User: My target is the bacterial protein RfbU, or possibly one domain of it, and I have a 70-residue minibinder.

Target sequence: MGSQHTDNITIDLRMLHASGIGTYLSNLVPLVMERLPGCRFTLLGDPVELEPFTGVAEQVDIISCNSPIYSISEQFAICRLIPADTALYWSPHYNIPLFSKAKLLVTVHDVFHLTMAHYLKGLHQRLYARYMFITLMRKASAILCPSKYTVTELIRMTGLRRDDIKVAYNAVDPAWFAIERASSPHQRPYLLFVGNVKPHKNLKGLIRAFDAIRESIPHDLVIVGKKEGFITADEETMAMAHRLTQRIVFTGYVADSELRRYFAHADALVLPSFYEGFGLPTIEAMACGCPAIVSACSSLPEVCGDAALYCNPYDYKDIAARIRELLEDRTLRDEMIAKGRTRAKRFTWESSAATTAGVISDILAGG

Starting binder: MIKLNLDTEEEFKEAIEFLRELEKRRDESPEAFRYFNEAVVVFEDTFLDKYADNPEKGQEMYQLMFDLDD

Backbone model:
């Protein structure tokens, strides 16, 4: 057995339990590790959450790290935890280790904190985000984005150019295609909205649209929160919803299996967001046969193609018209369901893992 | 050349006000946009460099920015 240099890849997994980023990490990281069998891995995060990863590769070390992401103290603490022999540090978010000399791979899920900065009330939040995005554009050996839209926005919002940013699409877990349809989680037919109640998700526009048509349809509007729970900062939106309490249901937190039940039994997902870096709920809905009505903006046309109905998120009457069109036309509904299942199959974590592992290999080879 | 002094509470507040004014004007021209980006980088680099050996004091000064939020 000859001597061989084994490259150490340090991966920041502190956000494993966070909503969208957690889904990305839990699905993608094991597949990337499997595609790099000659590497050693150092995983940062909660050892209890990280235990399942130790069986994925032959050489896996866990470093306990409970430093909160996006704090000044994190920057000083994290550099001491990164092993000196780290050949590559993978930051799966825009918060990077500023004081590390390791080669850096960054996944930029969205540029929300720049594009939608007017929703951030604190100057410190806006300045910190801008600093991090500019710095990662200058420092990273490679950058991954979940869509071409996010690549374009990252370049536009930083004013910096790179020709080497790669797209690694998010994907849908195969389990979404095989959801057993037990009883519905809701007694009436319903439209589904998924996500936290933040202004850019445009729940206000959806509630106005629903209010305009609720007397002509039997459907309720079901609003499902993710793992972070149901959080609202929009008092106007909640006041509107409160006036319709018999027809609008806020579920709060639901576990992943229950979330899939809500998707599987909904008559439509409605995602009228002003901004999405990818829009993962759309392909999740498509995979389980739930047609999607989505905004004609941001990454959503790129992700959904011809498999969704498109609305103007700034015009609640257009949102309402698209809902009614879908609910009243069985042929259109059947077509959208069929196109959706085909579309969702294009987005596999295996494909994203192949792209990501290739980028890592190129960095390690001297790229 | 942008240079920011962050040695005192007053200088910190002056830098924050300067950055707030640049942010308001950042979309007026490509030059204004680049100037704002440079000012942000100078501010954060200066702050981090100053408090590299004293992160607890750095956290206290960074909290002043929270107190000045709109």
């Amino acid at each position: 057995m000859g001597s061989q240099h084994t490259d150490n890849i340090t991966i920041d997994l502190r956000m494993l339990h966070a909503s969208g980023i957690g889904t990305y990490l839990s699905n993608l990281v094991p597949l990337v590790m499997e595609r790099l069998p000659g590497c050693r891995f150092t995983l940062l995060g909660d050892p209890v959450e990280l235990e399942p990863f130790t069986g994925v590769a032959e050489q896996v070390d866990i470093i306990s790290c409970n430093s909160p992401i996006y704090s000044i103290s994190e920057q000083f603490a994290i550099c001491r935890l990164i092993p000196a022999d780290t050949a590559l540090y993978w930051s799966p978010h825009y918060n990077i280790p500023l004081f590390s000399k390791a080669k850096l791979l960054v996944t930029v899920h969205d540029v929300f904190h720049l594009t939608m900065a007017h929703y951030l009330k604190g100057l410190h939040q806006r300045l910190y985000a801008r600093y991090m995005f500019i710095t990662l554009m200058r420092k990273a050996s490679a950058i991954l984005c979940p869509s071409k839209y996010t690549v374009t926005e990252l370049i536009r919002m930083t004013g910096l150019r790179r020709d080497d940013i790669k797209v690694a699409y998010n994907a849908v877990d195969p389990a979404w295609f095989a959801i057993e349809r037990a009883s519905s989680p809701h007694q009436r037919p319903y439209l589904l909205f998924v996500g936290n109640v933040k202004p850019h998700k445009n729940l206000k526009g959806l509630i106005r649209a629903f209010d305009a048509i609720r007397e002509s349809i039997p459907h309720d509007l079901v609003i499902v929160g993710k793992k972070e729970g149901f959080i609202t900062a929009d008092e106007e939106t909640m006041a509107m919803a409160h006036r319709l309490t018999q027809r609008i249901v806020f579920t709060g937190y639901v576990a992943d299996s229950e979330l899939r039940r809500y998707f599987a039994h909904a008559d439509a997902l409605v995602l009228p967001s002003f901004y999405e870096g990818f829009g993962l709920p759309t392909i999740e809905a498509m995979a389980c046969g739930c047609p999607a009505i989505v905004s004609a903006c941001s990454s959503l046309p790129e992700v959904c193609g011809d498999a969704a109905l498109y609305c103007n998120p700034y015009d609640y009457k257009d949102i309402a018209a698209r809902i009614r069109e879908l609910l009243e036309d069985r042929t259109l509904r059947d077509e959208m369901i069929a196109k959706g299942r085909t579309r969702a199959k294009r987005f596999t974590w295996e494909s994203s893992a192949a792209t990501t592992a290739g980028v890592i290999s190129d960095i390690l080879a001297g790229g | 050349m942008i240079k920011l002094n962050l040695d005192t509470e007053e200088e910190f507040k002056e830098a924050i006000e300067f950055l707030r004014e640049l942010e308001k004007r950042r979309d007026e021209s490509p030059e204004a946009f680049r100037y704002f980006n440079e000012a942000v980088v100078v501010f954060e680099d200066t702050f981090l460099d100053k408090y590299a050996d004293n992160p607890e004091k750095g956290q206290e000064m960074y909290q002043l920015m929270f107190d000045l939020d709109d």

What is the site like?

Expert: It is mostly helical. The target offers nonpolar surface at Ile72, Phe76, Leu127, Tyr131 and Ile134, alongside the polar His124, Arg126 and Arg130. The binder meets it with three helices and a short tail. The structures and effects I describe are computed, not measured, so real binding may differ.

User: Does tyrosine in place of the binder's Leu68 leave its predicted affinity intact?

Expert: No, predicted affinity actually increases. Leu68, in the third helix, has no steady target contact, and tyrosine only grazes the target's Leu123. The benefit may be indirect: the binder's Met65 now reaches target Leu127, while its Asp70 gains a backbone hydrogen bond with target Lys121 and a salt bridge with Arg126. The binder's Arg20 also no longer sits near that like-charged arginine. This mutant becomes the template, the design on which swaps are made.

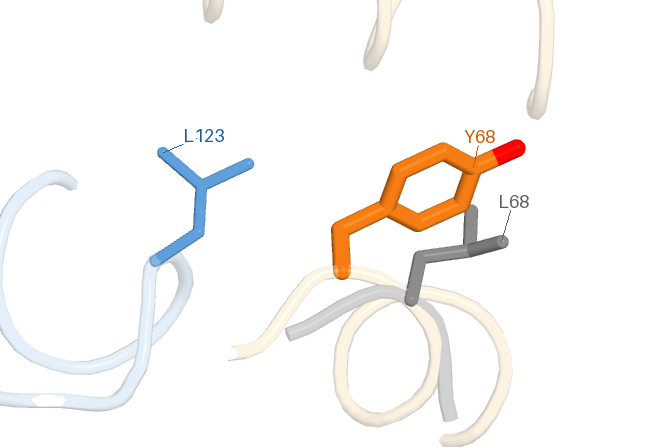
Tyrosine (orange) in place of Leu68 (gray), beside the target's Leu123 (blue). These views use one predicted model apiece and draw its polar contacts as dashes; a bond that most other predictions lack is treated as absent in the text.

User: Any binding benefit from phenylalanine in place of Glu44?

Expert: Yes, a predicted benefit. Glu44, in the binder's second helix, rests only against the target's Tyr131. Phenylalanine keeps that contact and adds Ile72, Leu127 and Tyr128, a largely nonpolar patch that probably suits a ring better than a charge. The binder's Phe47 and Ala52 also gain contact with target Phe76 and Phe99, respectively. The template now carries Phe44 and Tyr68.

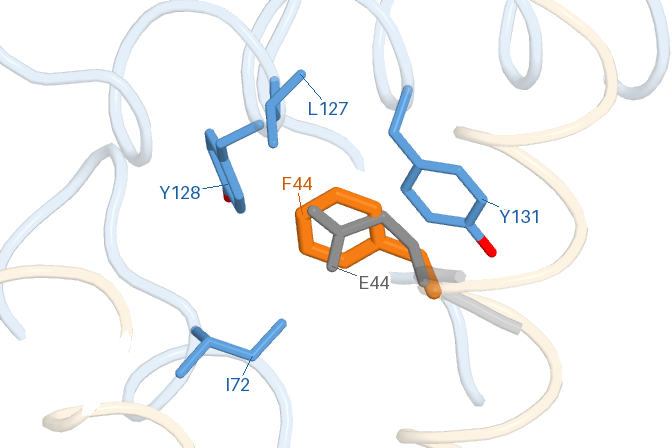
Phenylalanine in place of Glu44, with the target's Ile72, Leu127, Tyr128 and Tyr131.

User: Would methionine in place of Gln59 hurt how this binder sticks to the target?

Expert: No, the prediction is for no real effect. Gln59, in the third helix, touches the target's Ser73 and hydrogen-bonds to its backbone. Methionine gives up the bond but lies against Ile72 and Phe76 as well as Ser73, perhaps an even trade. The template keeps Gln59.

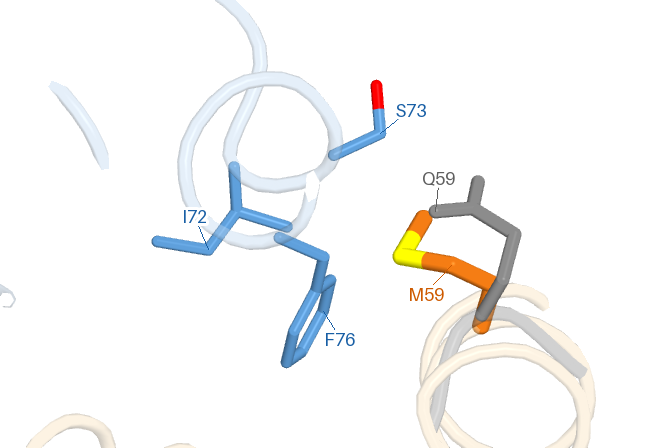
Methionine in place of Gln59, with the target's Ile72, Ser73 and Phe76.

User: How would tyrosine in place of Phe47 change the binder's engagement with the target?

Expert: It leaves modelled engagement about the same. Either ring, projecting from the second helix, sits against the target's Ile72 and Phe76, and the added hydroxyl finds no hydrogen bond across the interface. Phe47 stays.

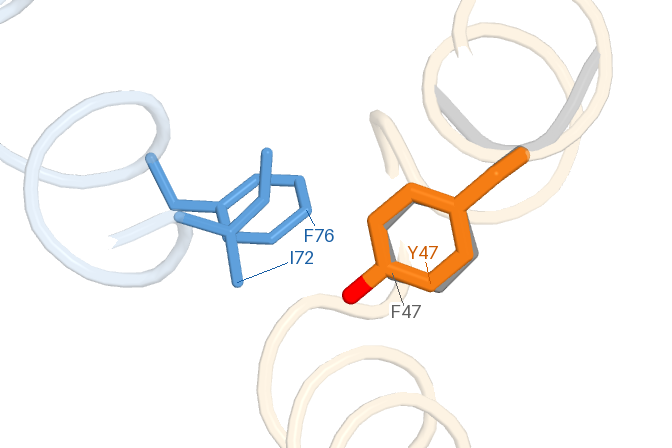
Tyrosine in place of Phe47, beside the target's Ile72 and Phe76.

User: Does leucine in place of Asp69 leave the binder's predicted affinity intact?

Expert: No, predicted affinity drops. Asp69, in the tail, touches the target's Gly122 and hydrogen-bonds to His124 and the backbone of Leu123. Leucine leans on Leu123 and His124, but its side chain cannot form such bonds. The binder's Met65 also loses target His124 and Leu127, and its Phe47 loses Ile72, suggesting a disturbance beyond the tail. The template keeps Asp69.

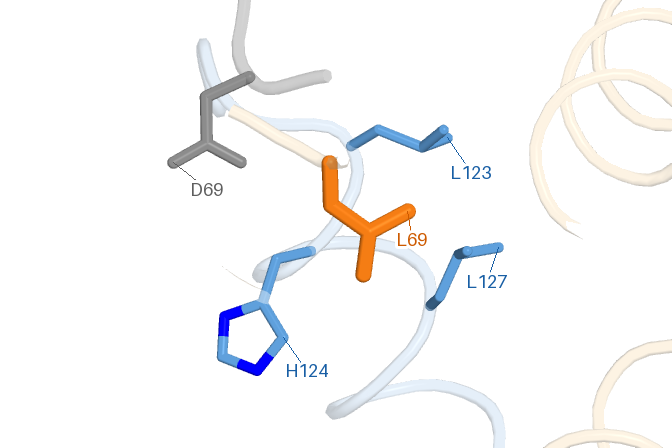
Leucine in place of Asp69, with the old binder laid onto the new pose near the target's Leu123, His124 and Leu127.

User: Any binding benefit from asparagine in place of Asp69?

Expert: No benefit and no harm are predicted. Asparagine stays against the target's Gly122 but lacks aspartate's hydrogen bonds, while the binder's Tyr68 settles onto target Leu123. Neither the charge nor those bonds seem essential, then, and leucine's problem may be its greasiness or shape. The template is unchanged.

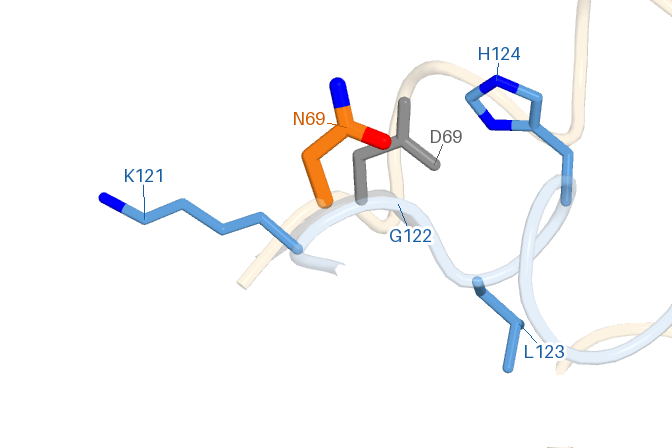
Asparagine in place of Asp69, with the target's Lys121, Gly122, Leu123 and His124.

User: Would histidine in place of Tyr51 hurt the binder's hold on the target?

Expert: No, little effect is expected. At the end of the second helix, either ring only brushes the target's Phe76. The binder's Phe47 loses contact with Phe76, and its Ala52 with target Phe99, apparently at little cost. Tyr51 stays.

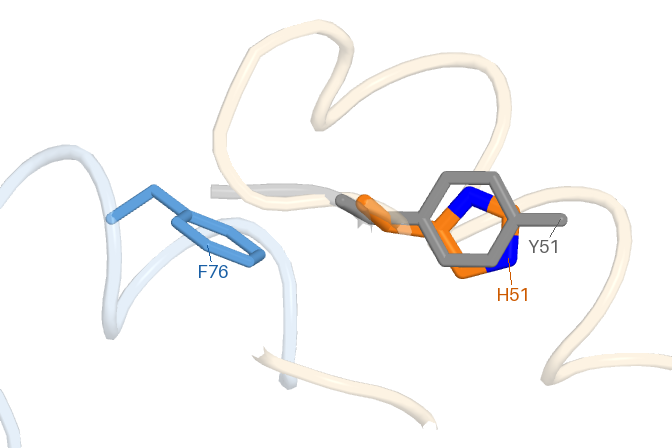
Histidine in place of Tyr51, near the target's Phe76.

User: How would valine in place of Phe44 change the binder's engagement?

Expert: It weakens predicted engagement. Valine retains the target's Tyr131 but loses Ile72, Leu127 and Tyr128. The binder's Phe47, Leu48 and Ala52 shed contacts too, although its Tyr62 gains target His124. Being nonpolar seems insufficient here: the side chain probably needs the reach to span the patch. The template keeps Phe44.

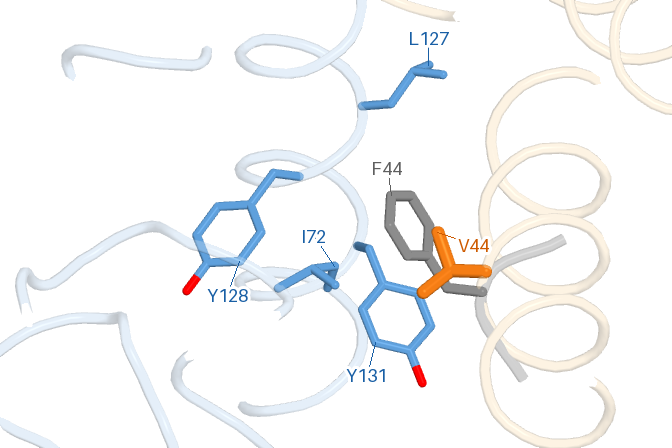
Valine in place of Phe44, with the target's Ile72, Leu127, Tyr128 and Tyr131.

User: Does isoleucine in place of Leu19 preserve the binder's computed affinity?

Expert: Yes, computed affinity is intact. From the first helix, either isomer meets the target's Leu127, so this nonpolar contact appears to tolerate the shifted branch. With nothing gained, Leu19 stays.

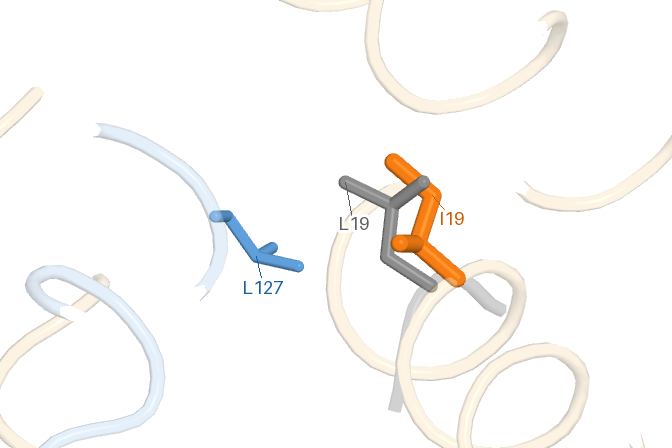
Isoleucine in place of Leu19, beside the target's Leu127.

User: Is there any binding benefit from leucine in place of Val40?

Expert: Neither benefit nor harm is expected. Both residues, in the second helix, nestle against the target's Leu127, Arg130 and Tyr131. With the larger leucine, other contacts shift: the binder's Leu48 gains target Leu98 and its Asp69 engages His124 more fully, while its Asn37 loses the hydrogen bond to target Arg130 and its Val41 leaves Tyr131. Gains and losses may cancel. The template keeps Val40.

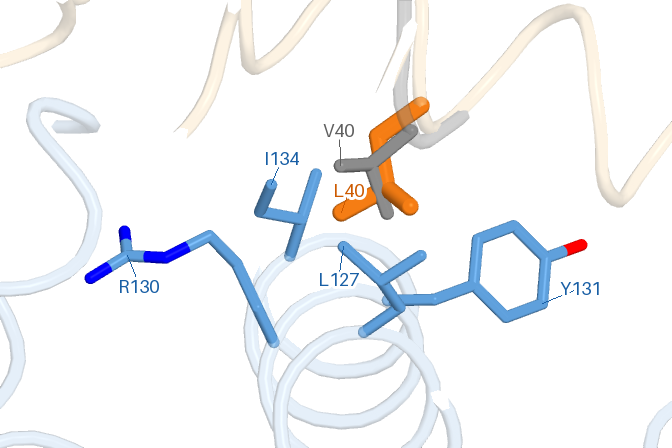
Leucine in place of Val40, with the target's Leu127, Arg130, Tyr131 and Ile134.

User: Would tryptophan in place of Asn37 hurt how this binder sticks?

Expert: Yes, it's predicted to hurt badly. Asn37, in the second helix, touches the target's Ile134 and hydrogen-bonds to Arg130 and the backbone of Thr158. Tryptophan contacts Leu114, Arg130 and Ile134 but makes neither bond. The binder's Phe33 also parts from target Thr158, and its Val40 from Arg130. The Leu40 mutant loses the Arg130 bond without a net penalty, so the likelier causes are the ring's bulk, the lost Thr158 bond or these changes together. Asn37 stays.

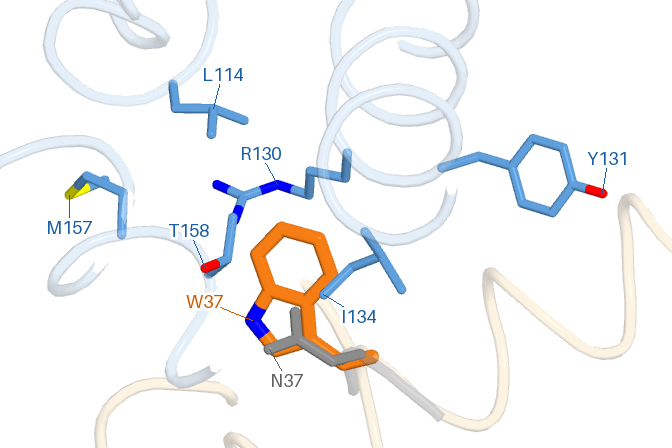
Tryptophan in place of Asn37, with the target's Leu114, Arg130, Tyr131, Ile134, Met157 and Thr158.

User: How would methionine in place of Phe36 alter the binder's engagement?

Expert: Predicted engagement is essentially unchanged. Phe36, in the second helix, lies against the target's Leu127 and Arg130, and methionine keeps only Arg130. Other binder side chains still cover Leu127, which may explain the tolerance. The template keeps Phe36.

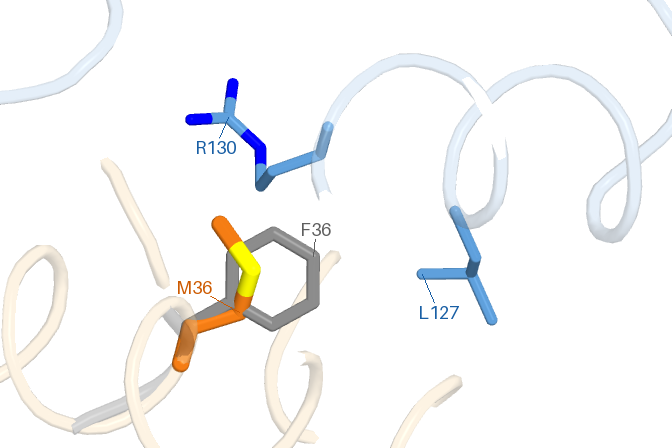
Methionine in place of Phe36, near the target's Leu127 and Arg130.

User: Does glutamate in place of Asp70 leave the binder's modelled affinity intact?

Expert: Yes, modelled affinity holds. At the tip of the tail, both residues touch the target's Lys121 and share a backbone-to-backbone hydrogen bond with it. Glutamate loses the salt bridge to target Arg126, while the binder's Tyr68 gains firmer contact with Leu123. The bridge thus seems dispensable, or readily offset. Asp70 stays.

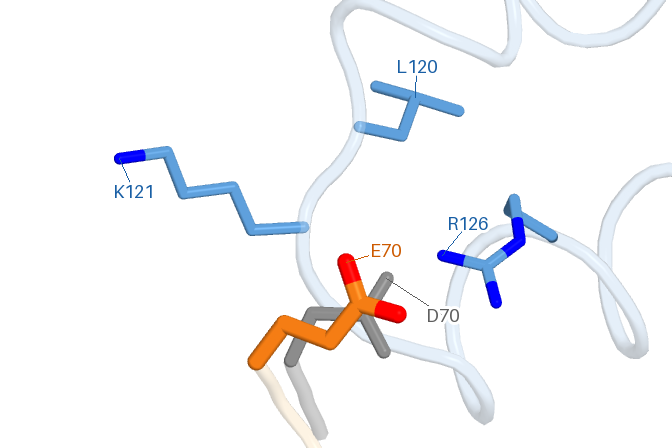
Glutamate in place of Asp70, with the target's Leu120, Lys121 and Arg126.

User: Any binding benefit from serine in place of Val40?

Expert: None. It's a predicted liability. Where valine sits snugly against the target's Leu127, Arg130 and Tyr131, the small, polar serine only skims them, and the binder's Met65 loses Leu127 as well. Since leucine is tolerated, this position probably needs some nonpolar bulk. The template keeps Val40.

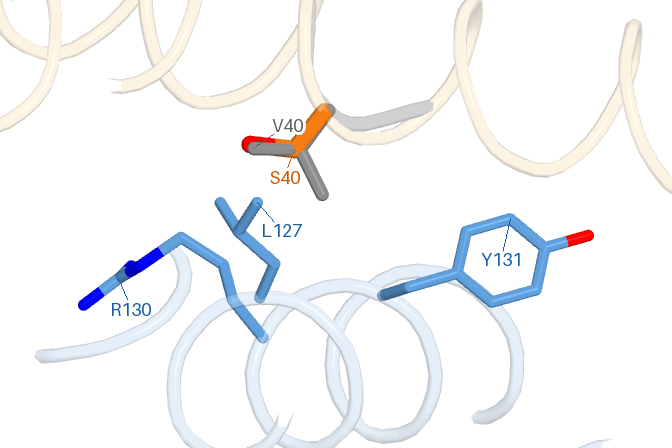
Serine in place of Val40, with the target's Leu127, Arg130 and Tyr131.

User: Would tryptophan in place of Phe44 hurt the binder's grip?

Expert: No, it's expected to make little difference. Like phenylalanine, tryptophan spans the target's Ile72, Leu127, Tyr128 and Tyr131. It adds a hydrogen bond to the Leu127 backbone, but the binder's Phe47 loses target Phe76 and its Leu48 loses Ile72. Covering the patch appears to be what counts, and either ring manages it. Phe44 stays.

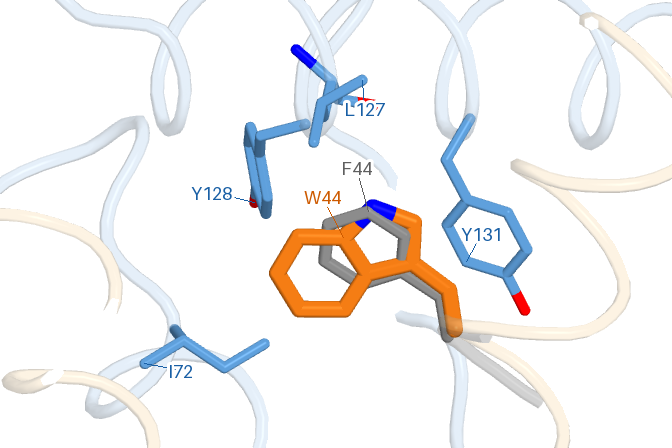
Tryptophan in place of Phe44, with the target's Ile72, Leu127, Tyr128 and Tyr131.

User: How would isoleucine in place of Asp69 change the binder's engagement?

Expert: It weakens computed engagement. Isoleucine gives up aspartate's hydrogen bonds and its contact with target Gly122, and hardly reaches Leu123 and His124. The binder's Leu48 loses target Phe76 and, as with leucine here, its Met65 comes away from His124 and Leu127. Asparagine spares those contacts, so a branched, nonpolar residue may unsettle the neighboring helix. The template keeps Asp69.

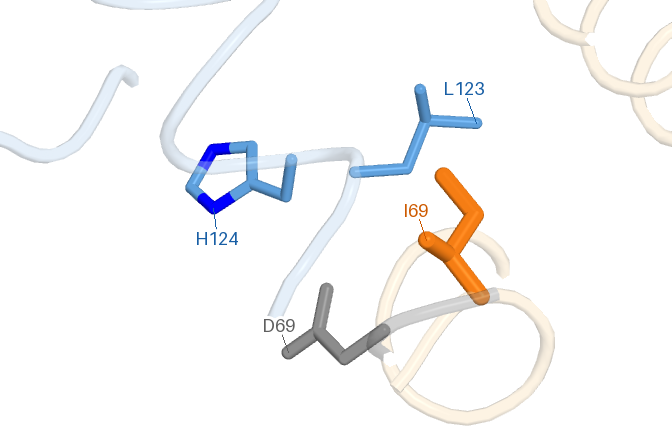
Isoleucine in place of Asp69, with the old binder laid onto the new pose near the target's Leu123 and His124.

User: Which design comes out best overall?

Expert: The one with tyrosine in place of Leu68 and phenylalanine in place of Glu44. It is predicted to be far better than the starting binder, and its interface is modelled with confidence.

Its sequence: MIKLNLDTEEEFKEAIEFLRELEKRRDESPEAFRYFNEAVVVFFDTFLDKYADNPEKGQEMYQLMFDYDD

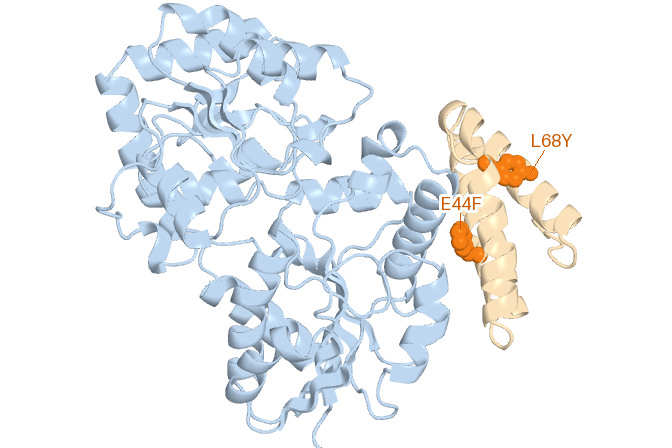
The whole final complex, with the target pale blue, the binder pale orange and its Phe44 and Tyr68 side chains as orange spheres.

User: So what does this target want from a binder?

Expert: The predictions favor a second helix that covers the surface around the target's Leu127 and Tyr131. That means a large aromatic side chain at binder position 44, phenylalanine or tryptophan, and a nonpolar one at 40, valine or leucine. At 37 they favor keeping asparagine, which hydrogen-bonds to the target's Arg130 and Thr158.

Near the tail, they prefer tyrosine to leucine at 68, probably for its effect on neighboring contacts, and a compact polar residue at 69, aspartate or asparagine. Binder positions 19, 36, 47, 51, 59 and 70 each accept the swap discussed without a clear gain.

What the predictions disfavor is glutamate or valine at 44, serine at 40, leucine or isoleucine at 69 and, above all, bulky tryptophan at 37.